Engineer: The target is a eukaryotic cysteine protease inhibitor, and the site mixes greasy patches on a helix and neighbouring strands with acidic and basic side chains. How does an antibody Fv cover the nonpolar surface while satisfying those charges?

The target sequence is MSRPGGLGNARPADDEVNLLVAGVKADLENKAGRTFADLKPVSYATQVVAGINYFVKIAVAEGEYIHARIYRDLQRNVSVHSVQTGKSETDELEYF

The starting Fv is VH: QVQLVESGPGRVKPSQTLSLTCTVSGDSISKPFYLWNWIRQPAGKELEWIGRITSIGSTKYNPSLKSRVTISVDRSKNEFSLTLNSVTAADTAVYFCGRALVGEGIDYWGQGTLVTVSS VL: AIQMTQSPSTLSASVGDRVTITCRASQDIDILLAWYQQKPGKAPKLLIYDAAFLQSGVPTRFSGSGSGTEFTLTISSLQPDDFASYYCQQLLSPYTFGRGTKVEIK

In silico complex, binder last:
Amino acid sequence: MSRPGGLGNARPADDEVNLLVAGVKADLENKAGRTFADLKPVSYATQVVAGINYFVKIAVAEGEYIHARIYRDLQRNVSVHSVQTGKSETDELEYF
Amino acid sequence: QVQLVESGPGRVKPSQTLSLTCTVSGDSISKPFYLWNWIRQPAGKELEWIGRITSIGSTKYNPSLKSRVTISVDRSKNEFSLTLNSVTAADTAVYFCGRALVGEGIDYWGQGTLVTVSS
Amino acid sequence: AIQMTQSPSTLSASVGDRVTITCRASQDIDILLAWYQQKPGKAPKLLIYDAAFLQSGVPTRFSGSGSGTEFTLTISSLQPDDFASYYCQQLLSPYTFGRGTKVEIK
Repeated sequence: MSRPGGLGNARPADDEVNLLVAGVKADLENKAGRTFADLKPVSYATQVVAGINYFVKIAVAEGEYIHARIYRDLQRNVSVHSVQTGKSETDELEYF
Repeated sequence: QVQLVESGPGRVKPSQTLSLTCTVSGDSISKPFYLWNWIRQPAGKELEWIGRITSIGSTKYNPSLKSRVTISVDRSKNEFSLTLNSVTAADTAVYFCGRALVGEGIDYWGQGTLVTVSS
Repeated sequence: AIQMTQSPSTLSASVGDRVTITCRASQDIDILLAWYQQKPGKAPKLLIYDAAFLQSGVPTRFSGSGSGTEFTLTISSLQPDDFASYYCQQLLSPYTFGRGTKVEIK
């Protein structure tokens, strides 16, 4: 089923999003205002813009989750746009 | 400018180990978000992805080859390597190394090196 | 593993023709698809990444479209340099290639 240019369906984390999250760990910590001993991506959804937005659910401790918006622009620079802290395992990935 | 160059023996005897090295220049193998791939192509046949190693050292392999393949990185030499054990004539192919940004295709390829498996 | 069905296997065309090549994935791969051009004796060259984004230095006559399971590479006006083999690759995991499409002079 094809998707329009909006936010895609959520899917389980894969090796590619794991690498993406690992590469922005410092930026995630800066935006969240704390350090993370471990970052375990759980699921993500994409949105095609001028580049790609990744909306990622990340387990950061037992029972603790964040949602991150990670942006890869057309020049292939990767950065964290924003972070939502205090998320639950069951909170849905949504645009933010 | 980014360049990748494969090196290693052109001929390997059956049941032996094939070992290749990809030397990267004009870029750092430690740079985040990049995957360092090995691909092969038998003469006149389709491309086959062998595996890749990430900038953080994580590996992923083609399930059909997983029991025989190891990919490793030497950050001090800016190189990554392929080891394929217990080769047969079916492993005869041109072997390419390649760089890809996570989620994207391979944007820089080596020129390829032919490896022939014969006695 | 995710299978990629690429069609046609061989295509005969003339300079100036519009050429369309299709790849179908056995499961939803979102936009995680790349297109490559390969000439005999050479390494493949990336044309399109993320299904529709043109790689730097690739002529604008090349375009890609699709998401999910159906993807298309289009050459709007075939040039002599475009007679080559074309491959798609899914990038979800493991990174399976299509079997290729050879574009030959008519």

Analyst: We can examine that through substitutions, numbering each chain sequentially. Every structure and effect here is computed, from comparisons of predicted interfaces, and none is measured.

Engineer: The first step is light-chain Asp28Gly, at a CDR-L1 residue with no steady target contact.

Analyst: The predicted effect is negative, and the variant has no reliable pose. Contacts don't explain this, though glycine may loosen the loop. The start remains the working design.

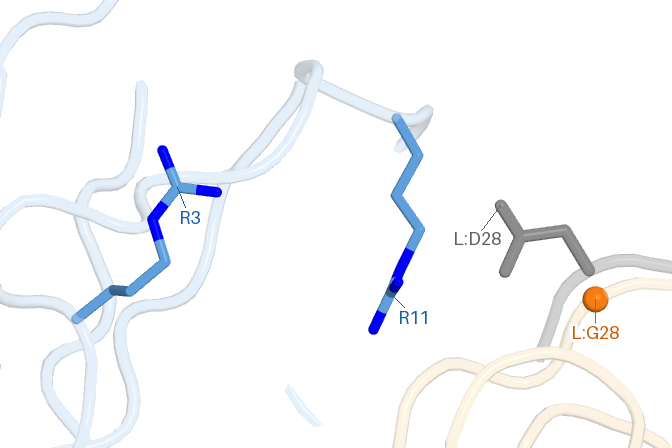
Light-chain Asp28Gly with target Arg3 and Arg11, showing the old side chain in gray, the new in orange and target residues in blue. These views use one predicted model apiece and draw its polar contacts as dashes; some don't hold up in repeat predictions, and the text doesn't count them.

Engineer: What about heavy-chain Leu101Asn/light-chain Phe53Val? The CDR-H3 leucine lies against target Arg72 and Arg76, and the CDR-L2 phenylalanine covers target Val48, Gly51, Ile52 and Leu74.

Analyst: The pair is predicted to destabilize the complex strongly. No dependable pose emerges. Lost nonpolar coverage is plausible, but neither substitution can be singled out.

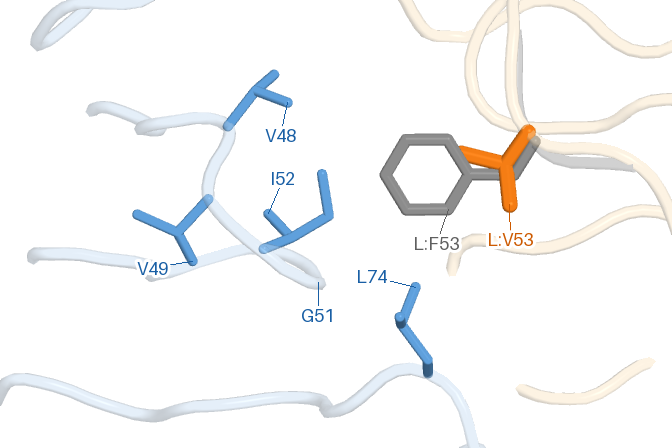
Light-chain Phe53Val, overlaid on the earlier pose, with target Val48, Val49, Gly51, Ile52 and Leu74.

Engineer: Heavy-chain Gly103Asp changes a CDR-H3 residue that only grazes target Glu16 and Arg72.

Analyst: The predicted effect is strongly negative, with the binding mode left uncertain. A carboxylate here may be repelled by Glu16 or costly to bury.

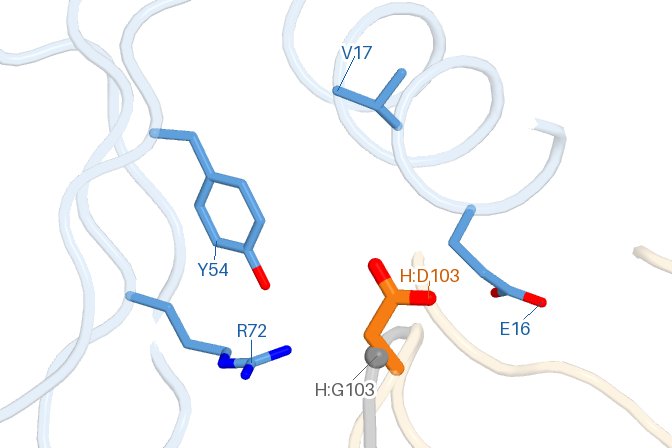
Heavy-chain Gly103Asp, overlaid on the earlier pose, with target Glu16, Val17, Tyr54 and Arg72.

Engineer: And heavy-chain Pro32Lys? This CDR-H1 proline just brushes Gly23 on the target helix.

Analyst: It is predicted to stabilize the complex and joins the working design. Lys32 rests on Gly23 and hydrogen-bonds to its backbone, probably helped by its reach. Elsewhere, heavy-chain Arg52 pairs with target Glu16, heavy-chain Ile56 meets target Leu19, and light-chain Ile31 meets target Val48.

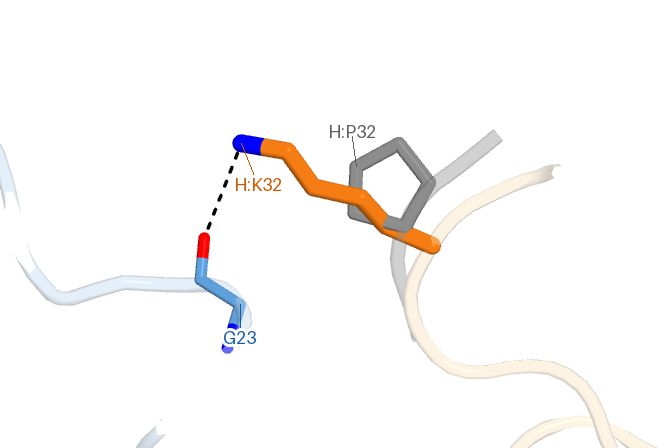
Heavy-chain Pro32Lys with target Gly23.

Engineer: Light-chain Asp50, in CDR-L2, touches target Ile52 and forms a salt bridge with target Arg72. What does Asp50Glu do?

Analyst: Its predicted effect is negative. Glutamate keeps both contacts, but heavy-chain Arg52 loses target Glu16 and light-chain Leu92 loses target Arg11. The extra methylene may nudge the whole Fv, so aspartate stays.

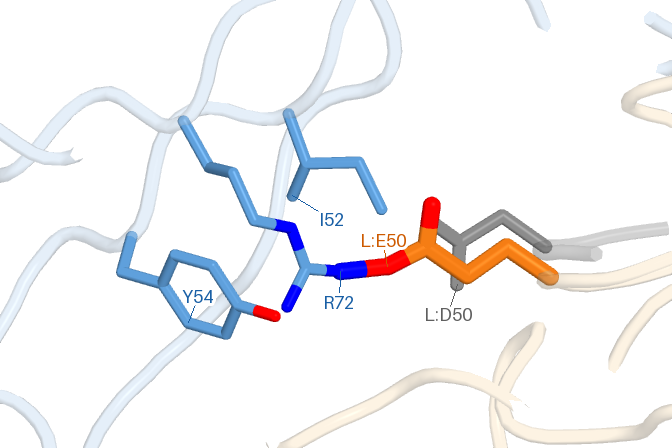
Light-chain Asp50Glu with target Ile52, Tyr54 and Arg72.

Engineer: Consider heavy-chain Phe33Tyr. That CDR-H1 ring sits among target Leu20, Gly23, Val24 and Val78.

Analyst: This is predicted to destabilize the complex severely, and no pose can be trusted. The nonpolar patch probably offers the added hydroxyl neither room nor a partner.

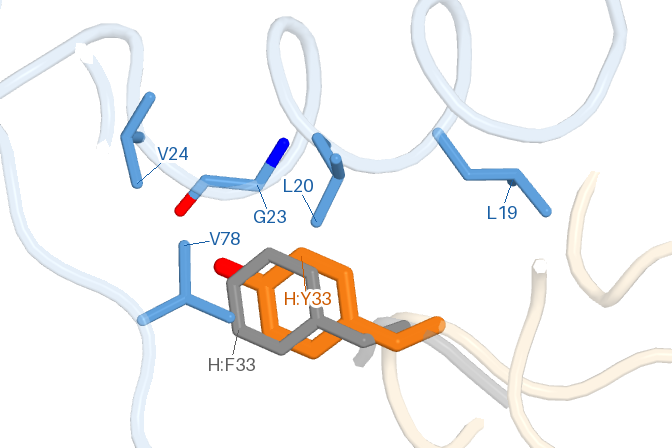
Heavy-chain Phe33Tyr with target Leu19, Leu20, Gly23, Val24 and Val78.

Engineer: Heavy-chain Ser58Asp replaces a CDR-H2 serine that hydrogen-bonds to target Asp15.

Analyst: The predicted effect is neutral, and the working design stands. Asp58 makes no steady contact, and light-chain Phe53 slips off target Leu74. The serine's hydrogen bond seems to contribute little.

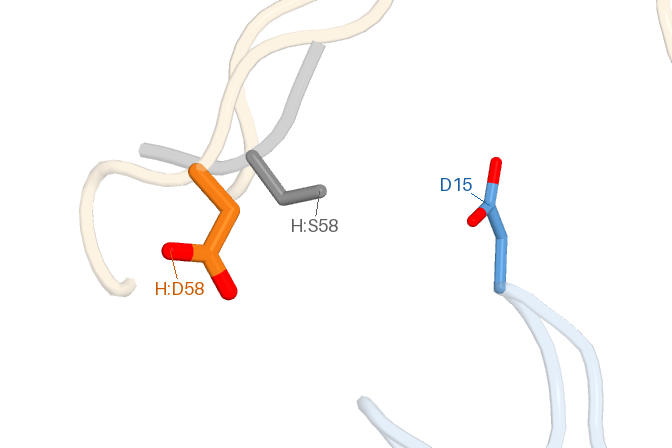
Heavy-chain Ser58Asp with target Asp15.

Engineer: How about heavy-chain Leu101Val/light-chain Tyr95Phe? Leu101 contacts target Arg72 and Arg76, while Tyr95, in CDR-L3, hydrogen-bonds to target Glu16.

Analyst: Together they have a strongly negative predicted effect, with no clear placement of the Fv. Valine has less reach and phenylalanine lacks the hydroxyl, so either could be responsible.

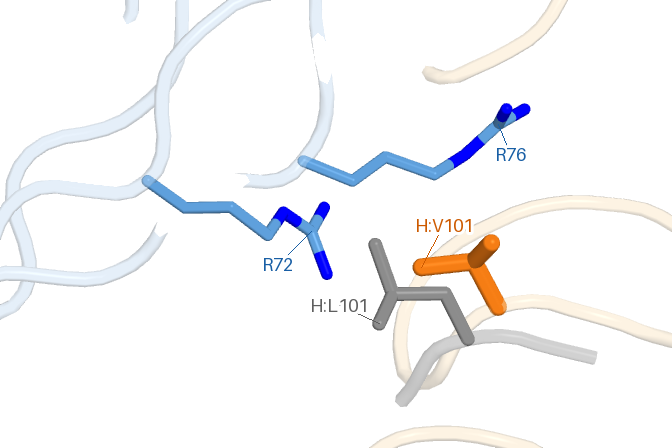
Heavy-chain Leu101Val with target Arg72 and Arg76.

Engineer: Take heavy-chain Glu104Arg/light-chain Tyr49Trp. The CDR-H3 glutamate forms salt bridges with target Arg72 and Arg76, and the framework tyrosine leans on Arg76.

Analyst: The complex is predicted to be greatly destabilized, and its geometry is unresolved. An arginine facing arginines suggests repulsion, although the bulkier tryptophan could also interfere.

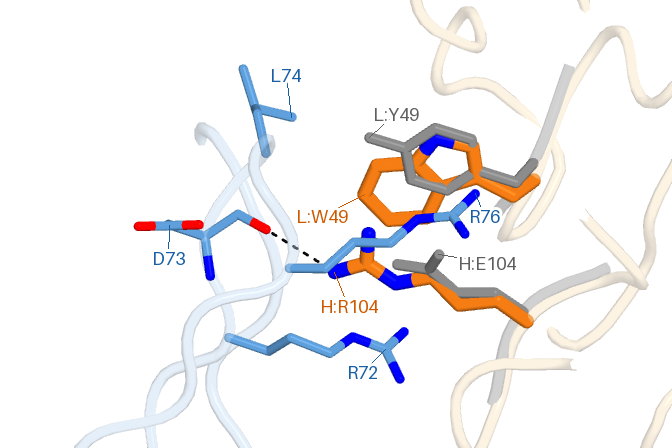
Heavy-chain Glu104Arg/light-chain Tyr49Trp with target Arg72, Asp73, Leu74 and Arg76.

Engineer: Light-chain Ile31His alters a CDR-L1 residue lying on target Val48 and Ile52.

Analyst: The predicted effect is strongly positive, and the working design takes it up. His31 keeps that packing and adds a hydrogen bond to target Thr46. Its ring probably suits this border between nonpolar and polar strand residues.

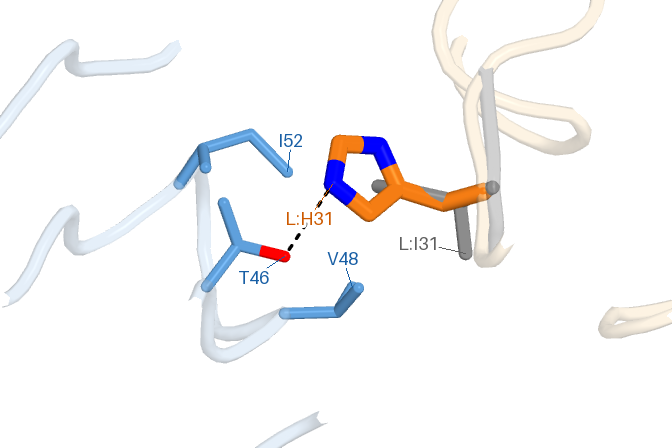
Light-chain Ile31His with target Thr46, Val48 and Ile52.

Engineer: What follows from heavy-chain Gly103Phe/Glu104Thr? Gly103 now skims target Tyr54 and Arg72, and Glu104 still pairs with target Arg72 and Arg76.

Analyst: The pair is predicted to stabilize the complex, so both carry forward. Phe103 nestles among target Glu16, Val17, Leu20, Tyr44 and Tyr54. Thr104 gives up the salt bridges but touches Arg72 and hydrogen-bonds to Arg76, while light-chain Gln55 loses its bond to Arg76. Filling space between helix and strands may explain the gain, though neither substitution is isolated. The room available suggests that the earlier aspartate's problem was charge more than size.

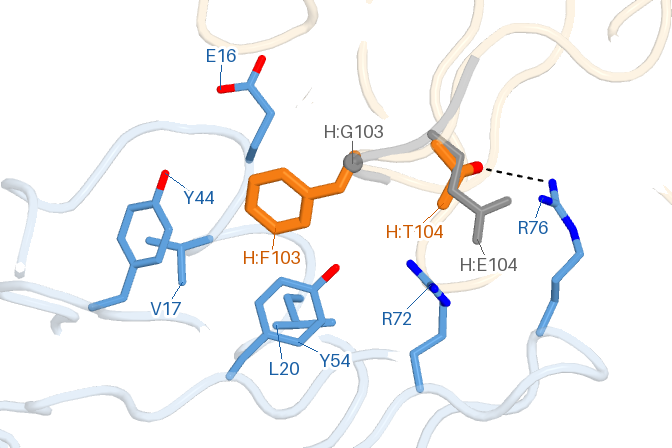
Heavy-chain Gly103Phe/Glu104Thr with target Glu16, Val17, Leu20, Tyr44, Tyr54, Arg72 and Arg76.

Engineer: Now heavy-chain Leu101Glu/light-chain Phe53Ile. Leu101 lies along target Arg72 and Arg76, and Phe53 spans target Val48, Gly51, Ile52 and Leu74.

Analyst: Predicted stability is essentially unchanged, and neither is kept. Glu101 forms a salt bridge with Arg76, while Ile53 retains only Leu74. Hydrogen bonds also shift nearby, so polar gains may offset lost packing.

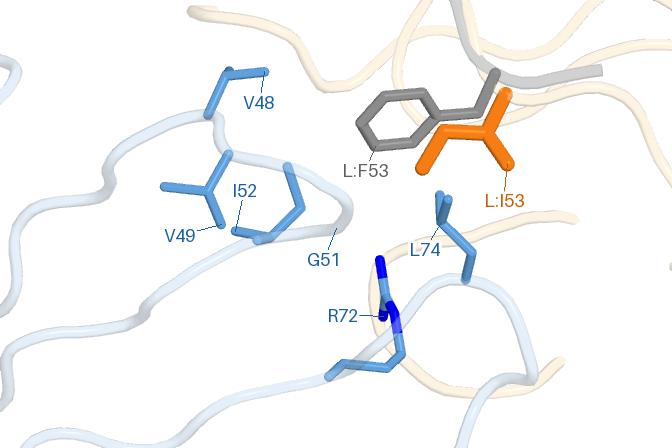
Light-chain Phe53Ile with target Val48, Val49, Gly51, Ile52, Arg72 and Leu74.

Engineer: Heavy-chain Phe33Leu/Phe103Tyr changes the ring on target Leu20, Gly23, Val24 and Val78, and the ring among target Glu16, Val17, Leu20, Tyr44 and Tyr54.

Analyst: Here the predicted effect is negative, so both phenylalanines stay. Leu33 keeps only Leu20 and Val78, and heavy-chain Lys32 loses its bond to Gly23. Tyr103 hydrogen-bonds to target Asp14, Tyr44 and the Val17 backbone, but leaves Leu20. The new bonds apparently don't repay the thinner helix packing, though the blame can't be divided.

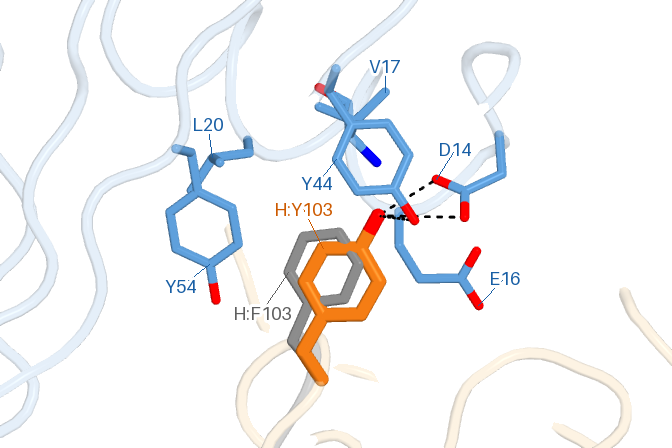
Heavy-chain Phe103Tyr with target Asp14, Glu16, Val17, Leu20, Tyr44 and Tyr54.

Engineer: And heavy-chain Tyr34Phe/Leu35Val, where both CDR-H1 residues hardly reach target Leu19?

Analyst: No real change is predicted, and the pair is set aside. Both replacements remain marginal to Leu19, which probably explains the indifference.

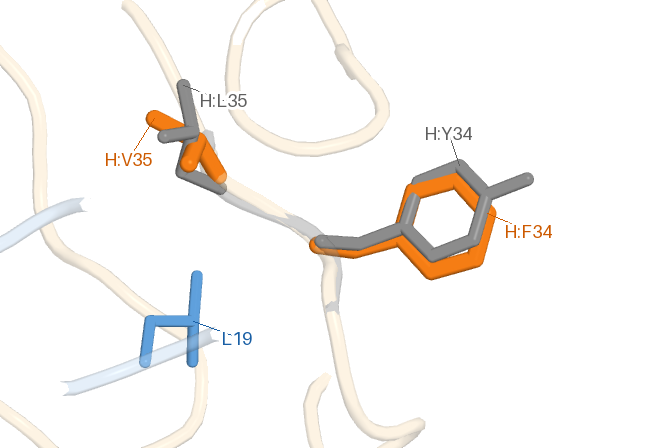
Heavy-chain Tyr34Phe/Leu35Val with target Leu19.

Engineer: Heavy-chain Leu35Ile alters that same light touch on target Leu19.

Analyst: The predicted effect is neutral, and leucine stays. Ile35 does settle against Leu19, but heavy-chain Lys60 loses its salt bridge to target Glu16, possibly an even trade.

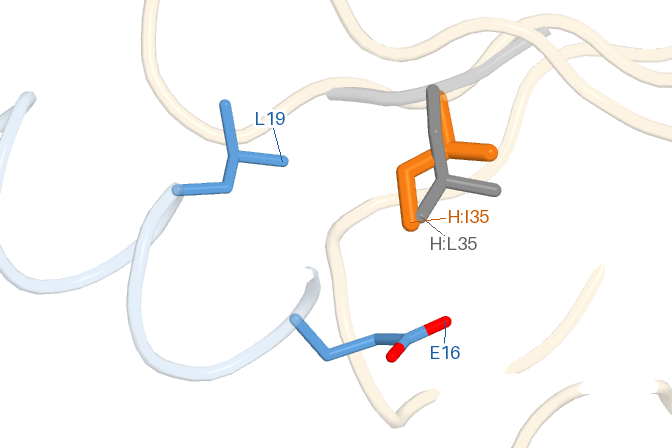
Heavy-chain Leu35Ile with target Glu16 and Leu19.

Engineer: What of heavy-chain Arg52Tyr? This CDR-H2 arginine forms a salt bridge with target Glu16.

Analyst: It is predicted neither to stabilize nor to destabilize the complex, and is not adopted. Tyr52 contacts and hydrogen-bonds to target Asp15. Heavy-chain Ser58 releases Asp15, and heavy-chain Lys60 switches to it from Glu16. These acids seem to accept several arrangements of partners.

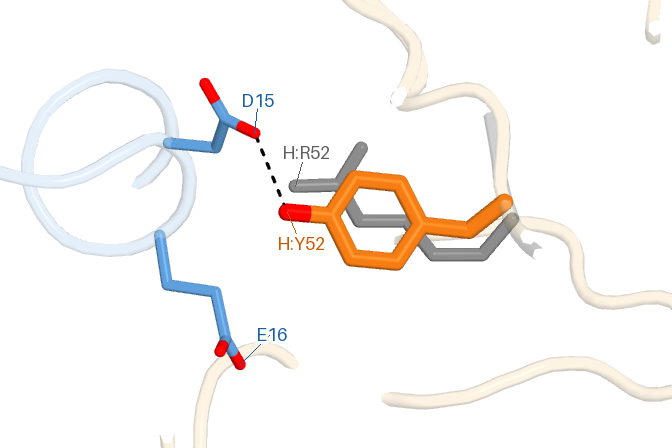
Heavy-chain Arg52Tyr with target Asp15 and Glu16.

Engineer: Heavy-chain Leu101Gln revisits the leucine beside target Arg72 and Arg76.

Analyst: The predicted effect is negligible, so Leu101 remains. Glutamine lies against Arg76 and hydrogen-bonds to its backbone. With glutamate also tolerated, reach may matter more than hydrophobicity, but the shorter asparagine and valine appear only in pairs and in earlier designs.

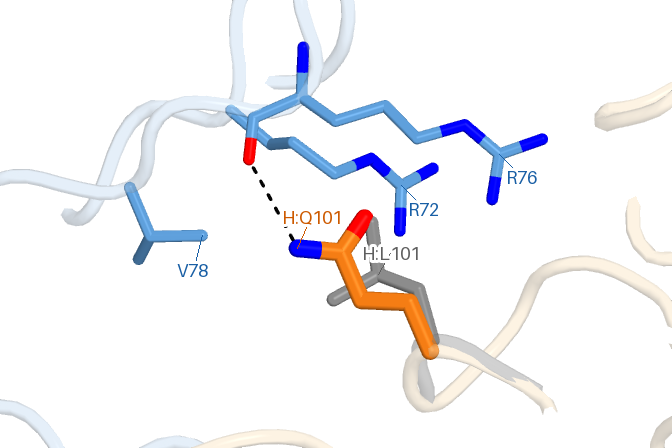
Heavy-chain Leu101Gln with target Arg72, Arg76 and Val78.

Engineer: Then there is heavy-chain Ser58Gly/Asp107Ser. Ser58 touches and hydrogen-bonds to target Asp15, and Asp107, in CDR-H3, pairs with target Arg76.

Analyst: The predicted result is about level, leaving the working design as it is. Both new residues make only faint contact, while light-chain Ser93 gains a hydrogen bond to target Glu16. The lost interactions appear dispensable or compensated.

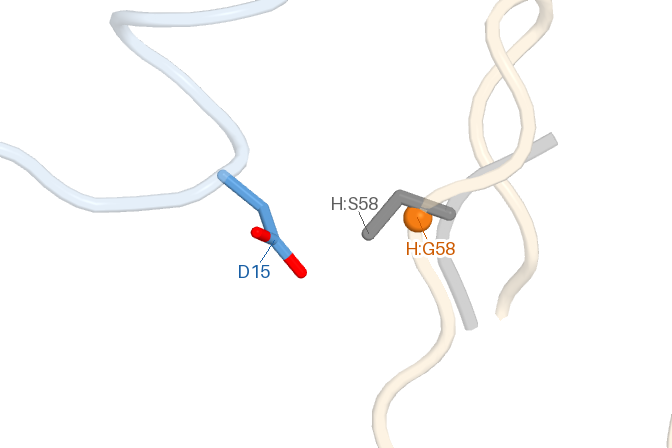
Heavy-chain Ser58Gly with target Asp15.

Engineer: Which design is best overall?

Analyst: The one carrying heavy-chain Pro32Lys/Gly103Phe/Glu104Thr and light-chain Ile31His. Its predicted effect relative to the start is strongly positive, and its interface is modelled with confidence. Light-chain Asp28 and Asp30 now form salt bridges with target Arg11.

Its sequence is VH: QVQLVESGPGRVKPSQTLSLTCTVSGDSISKKFYLWNWIRQPAGKELEWIGRITSIGSTKYNPSLKSRVTISVDRSKNEFSLTLNSVTAADTAVYFCGRALVFTGIDYWGQGTLVTVSS VL: AIQMTQSPSTLSASVGDRVTITCRASQDIDHLLAWYQQKPGKAPKLLIYDAAFLQSGVPTRFSGSGSGTEFTLTISSLQPDDFASYYCQQLLSPYTFGRGTKVEIK

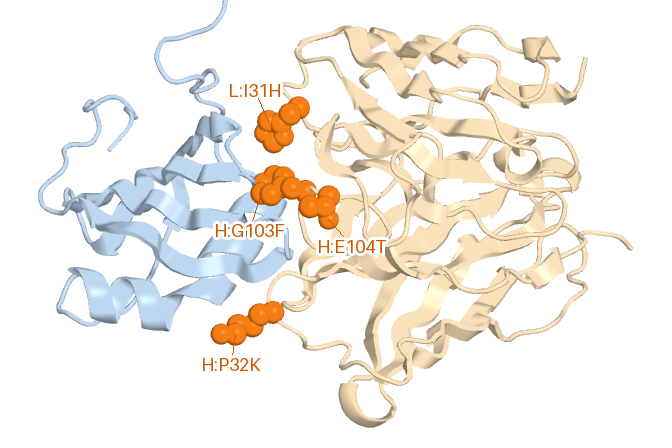
The whole final complex, with the target pale blue, the binder pale orange and side chains that differ from the start as orange spheres.

Engineer: So what does this target want from a binder?

Analyst: The predictions favor phenylalanine at heavy-chain 33 on the helix's nonpolar patch, and phenylalanine at heavy-chain 103, accompanied by threonine at 104, between helix and strands. They favor side chains that both pack and hydrogen-bond: histidine at light-chain 31 for target Thr46, Val48 and Ile52, and lysine at heavy-chain 32 for target Gly23. Aspartate is preferred at light-chain 50, facing target Arg72, and at light-chain 28. Light-chain Tyr49, Phe53 and Tyr95 are prudent to keep, though changed only in pairs. Heavy-chain 34, 35, 52, 58, 101 and 107 show some latitude.

The predictions disfavor a hydroxyl at heavy-chain 33, an acid at heavy-chain 103, a longer acid at light-chain 50, glycine at light-chain 28 and, less certainly, positive charge facing target Arg72 and Arg76. Added polar bonds look most useful when the nonpolar packing is preserved.